Biochemist: The target is a YlbF family regulator from Oscillospiraceae.

Target sequence: MDIIALARELGHAIQKDERYIKMLAASAATEKSPELSEKMSRFTELRNELNREIVKDEKERDQDQVNRLDEELRALYEAITTAPEMLAYNQAKAELESALNFISQIISGSANGQDPDEIEQEVSCTGSCASCGGCH

Starting minibinder: NSMSAPEFFAYQVLLRQATRTLYAVKQGTASPEEILRRLADIGAKAAKLKNKDAREDVYAAIEKVLEKLAQ

Backbone model:
């Protein structure tokens, strides 16, 4: 099997991967949530209002309204992105992306003559001394 | 008509980028070449949206920028 055929098989495996399936399920849950649908509709309304003000000449623009709309849009963004369905989506997406990044490292390293079995996944330091491999 | 929240935000980001690009044209703060590059990127990403209405909204926003650039 040539390397292109293997890459297509990898693509099929990705779509069966637990991380990918969790991401799709969480995405579908966001679509089915009435609360999120309402917030997204409100977001669209406010964004349309903001766009109507932004396109005005600066001296005709109501800057207090622009600031108020921007604050409300940020609050809606935060409310939507912290919903349980969105947190699940972002977690699953991050896990999938980490796996894909590791696969990419294996592919690149192999093309540069490294032993594919010796390539290790990069360890991320996320702001704790304990996470950098020496504190525990 | 319905859309997942992740696709909704992808769509909203593209609309915001088109709006910022329109403002850059009005203010003269970016070259026509840079403007066209931004629009091409926005259009390529819009083509990946599954929701047809969202895709058409972004294309309409791109057309508005092109109209302003041509003035």
């Amino acid at each position: 099997m040539d390397i292109i055929a293997l890459a297509r098989e990898l693509g099929h495996a990705i779509q069966k991967d637990e991380r990918y399936i969790k991401m799709l399920a969480a995405s579908a849950a966001t679509e089915k949530s009435p609360e999120l649908s309402e917030k997204m509709s409100r977001f669209t309304e406010l964004r349309n209002e903001l766009n109507r003000e932004i396109v005005k000449d600066e001296k005709e623009r109501d800057q207090d309204q622009v600031n108020r709309l921007d604050e409300e849009l940020r609050a809606l963004y935060e409310a939507i992105t912290t919903a349980p369905e969105m947190l699940a989506y972002n977690q699953a997406k991050a896990e999938l992306e980490s796996a894909l990044n590791f696969i990419s490292q294996i592919i690149s390293g192999s093309a540069n003559g490294q032993d594919p079995d010796e390539i290790e996944q990069e360890v991320s330091c996320t702001g704790s001394c304990a996470s950098c491999g020496g504190c525990h | 008509n319905s859309m997942s929240a992740p696709e909704f935000f992808a769509y909203q980001v593209l609309l915001r980028q088109a709006t910022r690009t329109l403002y850059a044209v009005k203010q003269g703060t970016a070259s026509p070449e840079e403007i066209l590059r931004r629009l091409a990127d926005i259009g390529a990403k819009a083509a990946k949206l599954k929701n047809k209405d969202a895709r058409e909204d972004v294309y309409a926003a791109i057309e508005k920028v092109l109209e302003k650039l041509a003035q």

All structures and binding effects here come from computation rather than measurement.

The first step edits the binder with R16K+K26I. What happens?

Structural biologist: R16 has no stable contact, and K26 hydrogen-bonds to the backbone of target V55. Predicted affinity is about the same, so neither edit stays. K16 finds no partner, and I26 only grazes V55.

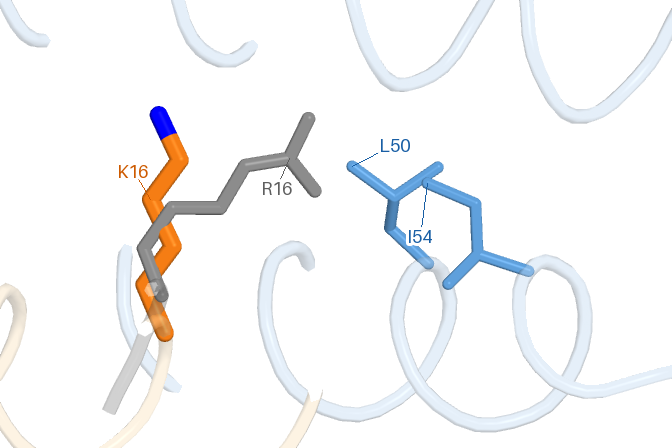
R16K near target L50 and I54, with the old side chain gray, the new one orange and target residues blue. Each close-up shows one of several predicted models, with close polar atoms joined by dashes; some don't hold up in repeat predictions, and the text doesn't count them.

Biochemist: What about F9L+V58I?

Structural biologist: F9 lies against target F43, Y77 and I80; V58, in the binder's third helix, has no lasting contact. Predicted affinity rises, and both edits carry forward. L9 keeps Y77 and I80, while I58 stays unengaged. The contacts don't explain the gain.

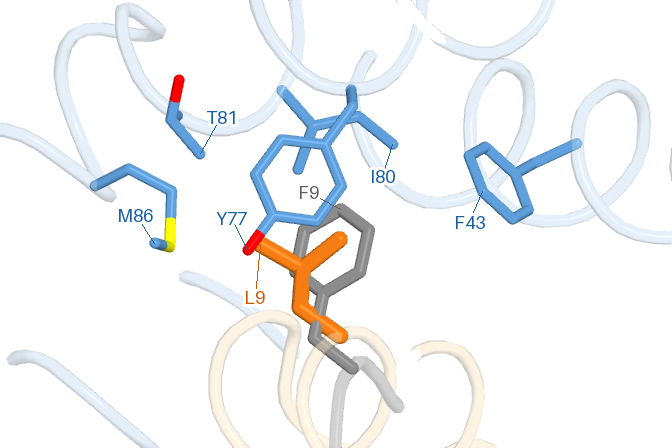
F9L beside target F43, Y77 and I80.

Biochemist: And A5F+K26L on top of that?

Structural biologist: A5, early in the first helix, touches target T30 and M86, while K26 brushes target V55. This is a better predicted binder and becomes the best design so far. The binder shifts, and F5 also reaches target L36, M40 and I80, with a backbone hydrogen bond to E31. L26 only skims target I54, so filling that hydrophobic pocket is the likelier cause, though unisolated.

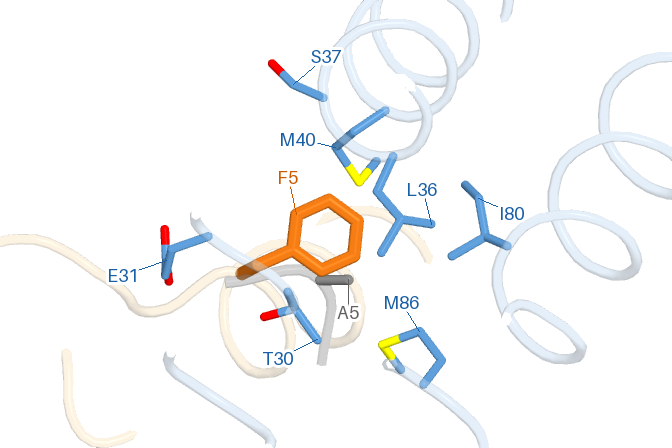
A5F among target T30, L36, M40, I80 and M86.

Biochemist: What does F5A+L9F do?

Structural biologist: F5 fills that pocket, and L9 shares target M40 and I80. Predicted affinity falls sharply. With both starting residues restored, the binder shifts, A5 retreats to target T30 and M86, and F9 exchanges M40 for target F43, Y77 and T81. Poorer pocket filling probably contributes.

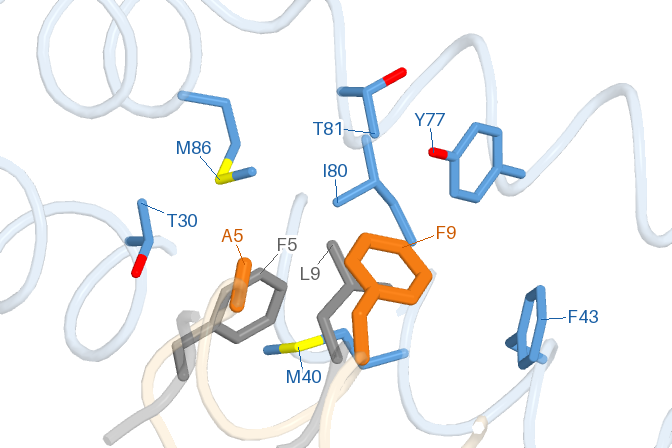
F5A+L9F with target T30, M40, F43, Y77 and I80.

Biochemist: How about F5S+K45L?

Structural biologist: F5 is the pocket residue; K45, in the second helix, has no regular target partner. The variant is a far poorer predicted binder. It cannot be placed reliably, but small, polar serine plausibly suits the pocket badly.

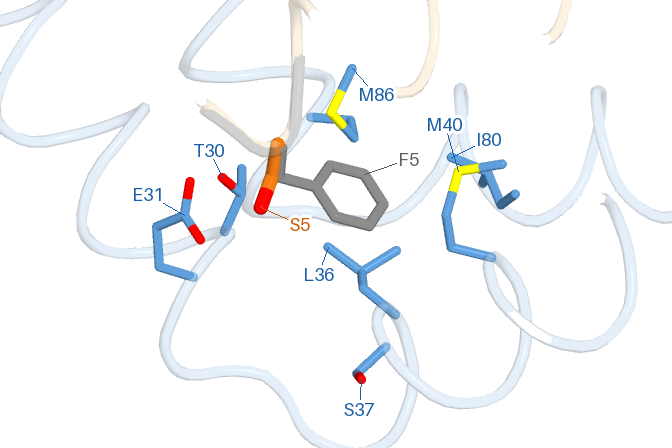
F5S overlaid on the earlier pose, near target L36, M40 and I80.

Biochemist: And F5A+R16Y?

Structural biologist: F5 occupies the pocket, while R16 now touches target F43, R47 and L73 and forms a salt bridge with D70, near positively charged R74. Predicted affinity holds level, so the best design so far stands. Y16 adds target L50 and hydrogen-bonds to D70. A neutral ring between target arginines may offset what alanine gives up.

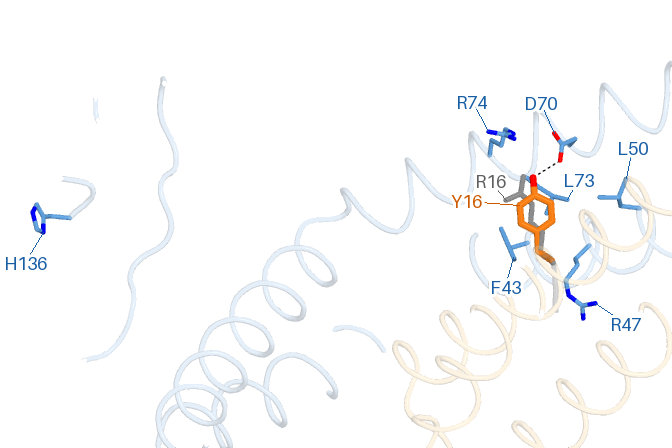
R16Y among target F43, R47, L50, D70 and R74.

Biochemist: What if the pair is F5A+Q17R?

Structural biologist: Unlike F5, Q17 has no persistent contact. This pair is predicted to weaken binding. R17 gains nothing, the binder shifts, and A5 reaches only target T30 and M86, suggesting an uncompensated loss in the pocket.

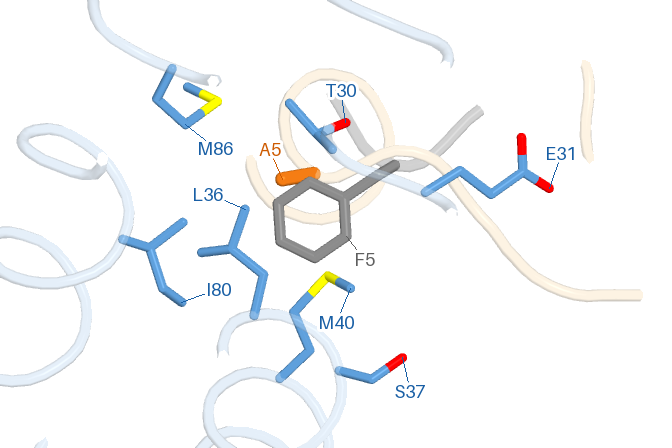
F5A beside target T30, M40 and M86.

Biochemist: What comes of F8Y+L15D?

Structural biologist: F8 rests on target M40, and L15 on target R47. Predicted affinity is lower. Y8 keeps M40, and D15 gains a salt bridge to R47 and a hydrogen bond to target N51, but binder R16 loses its packing against R47. The new bonds may not repay the cost of stripping water from aspartate.

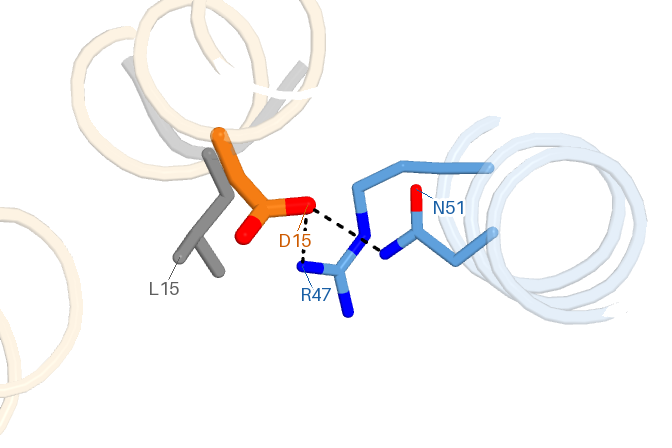
L15D with target R47 and N51.

Biochemist: And P6I+Q12Y?

Structural biologist: P6 touches target Y89; Q12 sits against target M40, F43 and T44 and hydrogen-bonds to R47. Predicted affinity falls steeply. No dependable arrangement emerges, so crowding by tyrosine, or losing proline's constraint at the helix start, remains a guess.

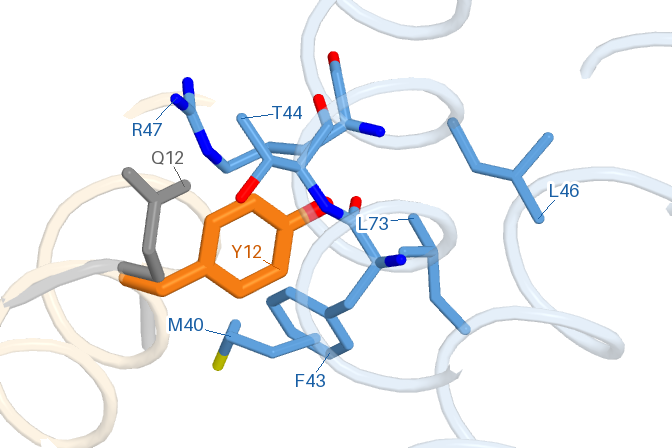
Q12Y overlaid on the earlier pose, near target M40, F43, T44 and R47.

Biochemist: How does P6G+L15Y fare?

Structural biologist: The old residues touch target Y89 and R47, respectively. This is a much poorer predicted binder. Y15 keeps R47, but G6 loses contact and the binder shifts, breaking F5's backbone bond to target E31. Flexible glycine may loosen the helix start.

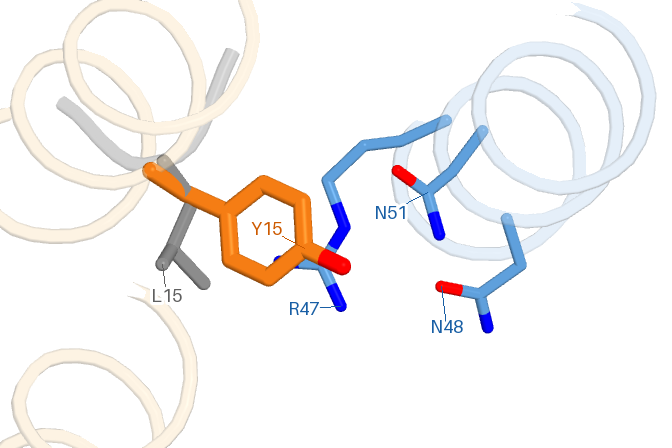
L15Y near target R47, N48 and N51.

Biochemist: What about F5L+R16Q?

Structural biologist: F5 holds the pocket, and R16 bridges to target D70. Predicted affinity is essentially unchanged, and neither edit is kept. L5 retains target T30, L36 and M40, while Q16 touches only target R47. Leucine may fill enough of the pocket, and removing charge repulsion may balance the lost bridge.

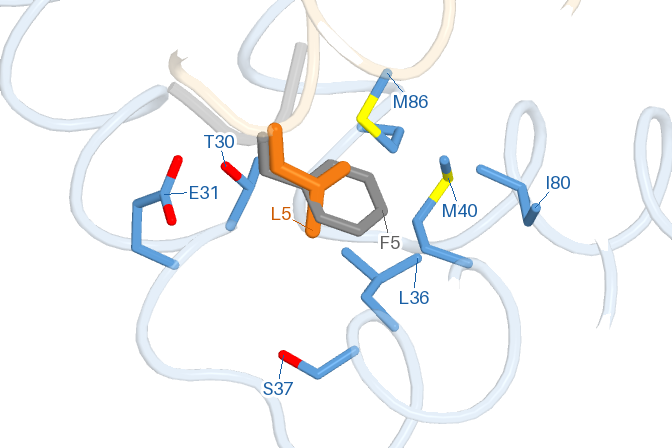
F5L among target T30, L36, M40 and I80.

Biochemist: And F5Y+P6K?

Structural biologist: These replace the pocket ring and the proline against target Y89. They are predicted to weaken binding greatly. The binder's placement is uncertain; a buried hydroxyl or the missing proline could be responsible.

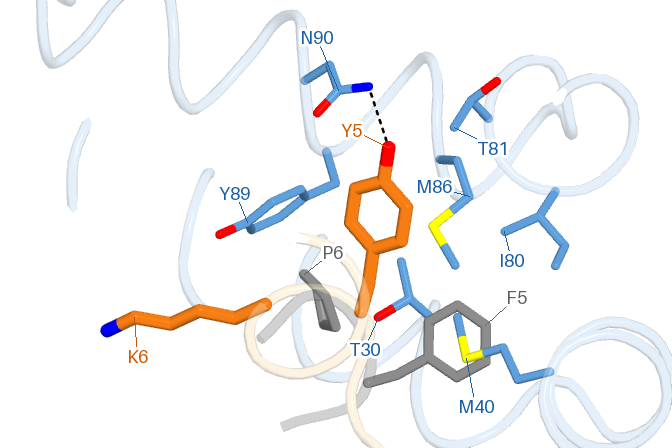
F5Y+P6K with target M40, I80, M86 and Y89.

Biochemist: What happens with R16W+T19D?

Structural biologist: R16 pairs with target D70 close to R74, and T19 touches target L50, N51 and I54. Predicted affinity is higher, making this the best design so far. W16 spreads across target F43, R47, L73, R74 and Y77 and hydrogen-bonds to D70. D19 keeps a hydrogen bond to N51 and forms a salt bridge with R47. Broader packing and better charge matching could both contribute.

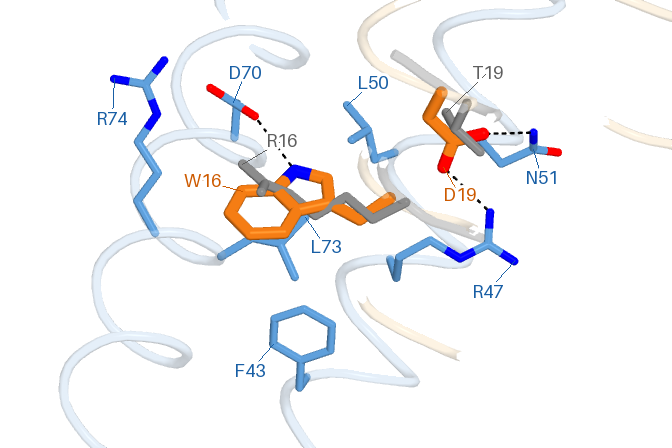
R16W+T19D among target F43, R47, N51, D70 and R74.

Biochemist: From there, what does F8M+R20M do?

Structural biologist: F8 touches target M40; R20 forms a salt bridge with target D70, near R74. Predicted affinity hardly moves, so both edits are dropped. M8 keeps M40, and M20 meets target L50, V66 and D70, perhaps trading the bridge for comparable packing.

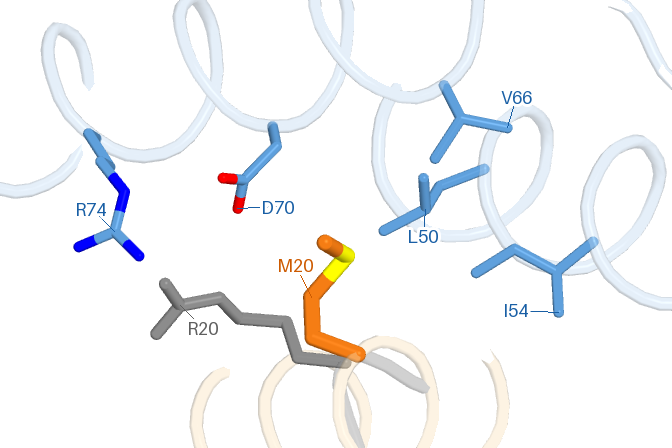
R20M near target L50, V66, D70 and R74.

Biochemist: And P6Y+F8L?

Structural biologist: P6 leans on target Y89, and F8 on target M40. Predicted affinity falls. Both contacts survive, and Y6 adds target M86, so contacts don't explain it. Proline's backbone shape may matter more.

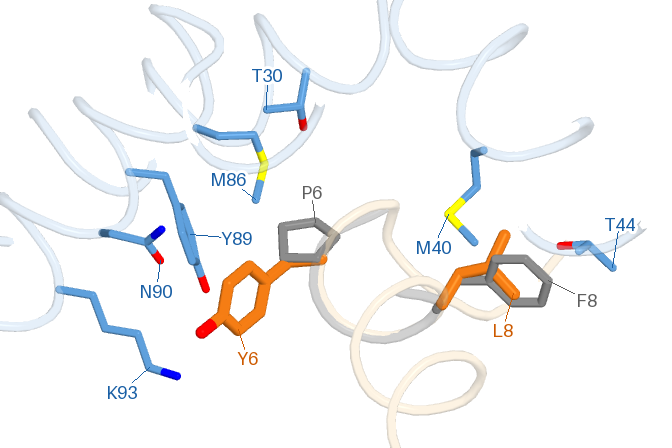
P6Y+F8L with target M40, M86 and Y89.

Biochemist: How about F5A+Y23W?

Structural biologist: F5 sits in the pocket, and Y23 against target I54 and V66. Predicted affinity is similar, and the edits aren't retained. A5 touches target E31 and M40, while W23 adds target R61 and Q63. Those additions may compensate, or W16 may reduce reliance on the pocket, as Y16 seemingly does.

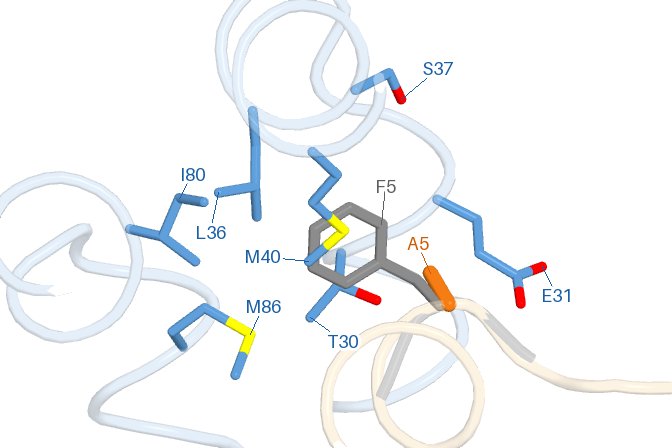
F5A near target E31, L36, M40 and I80.

Biochemist: What of S4D+Y23F?

Structural biologist: S4, in the binder's opening loop, grazes target S27 and E31; Y23 covers target I54 and V66. This is an equally good predicted binder, so nothing changes. D4 hydrogen-bonds to S27 but approaches negatively charged E31. F23 keeps both partners and adds target Q63, suggesting the hydroxyl is dispensable.

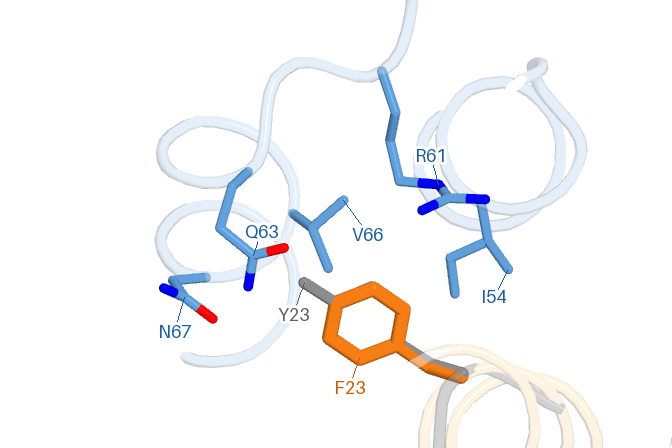
Y23F beside target I54, Q63 and V66.

Biochemist: And F8V+R20L?

Structural biologist: F8 contacts target M40, and R20 pairs with target D70. Predicted affinity stays level, and neither edit carries forward. V8 and L20 touch the same partners, so neither the ring nor the salt bridge seems essential.

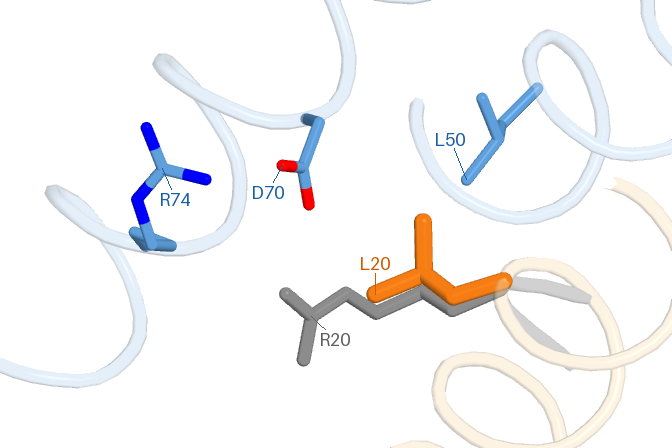
R20L with target L50, D70 and R74.

Biochemist: What about R20L+L26Q?

Structural biologist: R20 has that bridge, while L26 lightly brushes target I54 and R61. Predicted affinity is about equal, leaving the best design so far in place. L20 rests against target D70, and Q26 hydrogen-bonds to R61 and the I54 backbone. Such bonds may merely replace bonds to water.

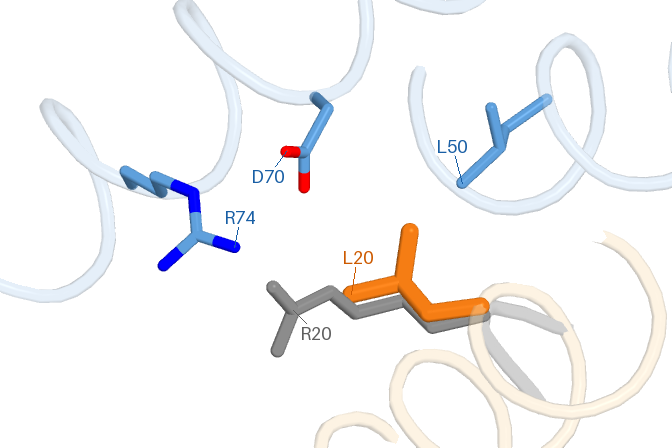
R20L near target L50, D70 and R74.

Biochemist: Which design is best overall?

Structural biologist: The one carrying A5F+F9L+R16W+T19D+K26L+V58I. It is a far better predicted binder than the start, with a confidently modelled interface.

Final sequence: NSMSFPEFLAYQVLLWQADRTLYAVLQGTASPEEILRRLADIGAKAAKLKNKDAREDIYAAIEKVLEKLAQ

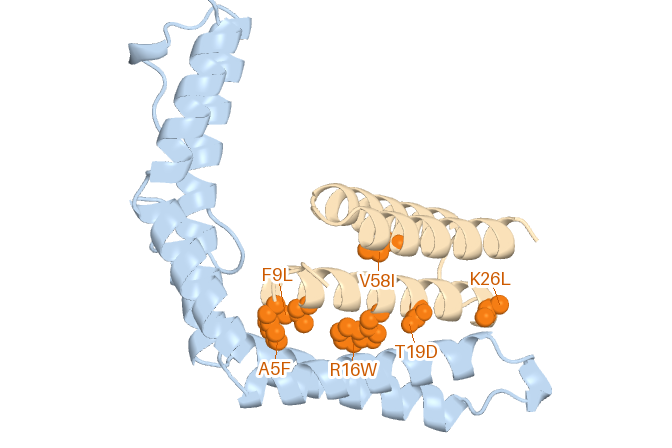
The final complex, with the target pale blue, the binder pale orange and side chains changed from the start as orange spheres.

Biochemist: So what does this target want from a binder?

Structural biologist: The predictions favor one helix with two hydrophobic anchors: phenylalanine at binder position 5, in the pocket of target L36, M40, I80 and M86, and tryptophan at 16, against target F43, L73 and Y77. Around them, they favor proline at 6, leucine at 9 and aspartate at 19 facing target R47, with a ring at 23 covering target I54 and V66. Binder positions 8, 20 and 26 appear more tolerant.

They argue against a small residue at 5 unless 16 is aromatic, and against serine or tyrosine at 5. Every replacement of binder P6, Q12 or L15 also accompanies lower predicted affinity. Because the edits come in pairs, each of these individual preferences remains an inference.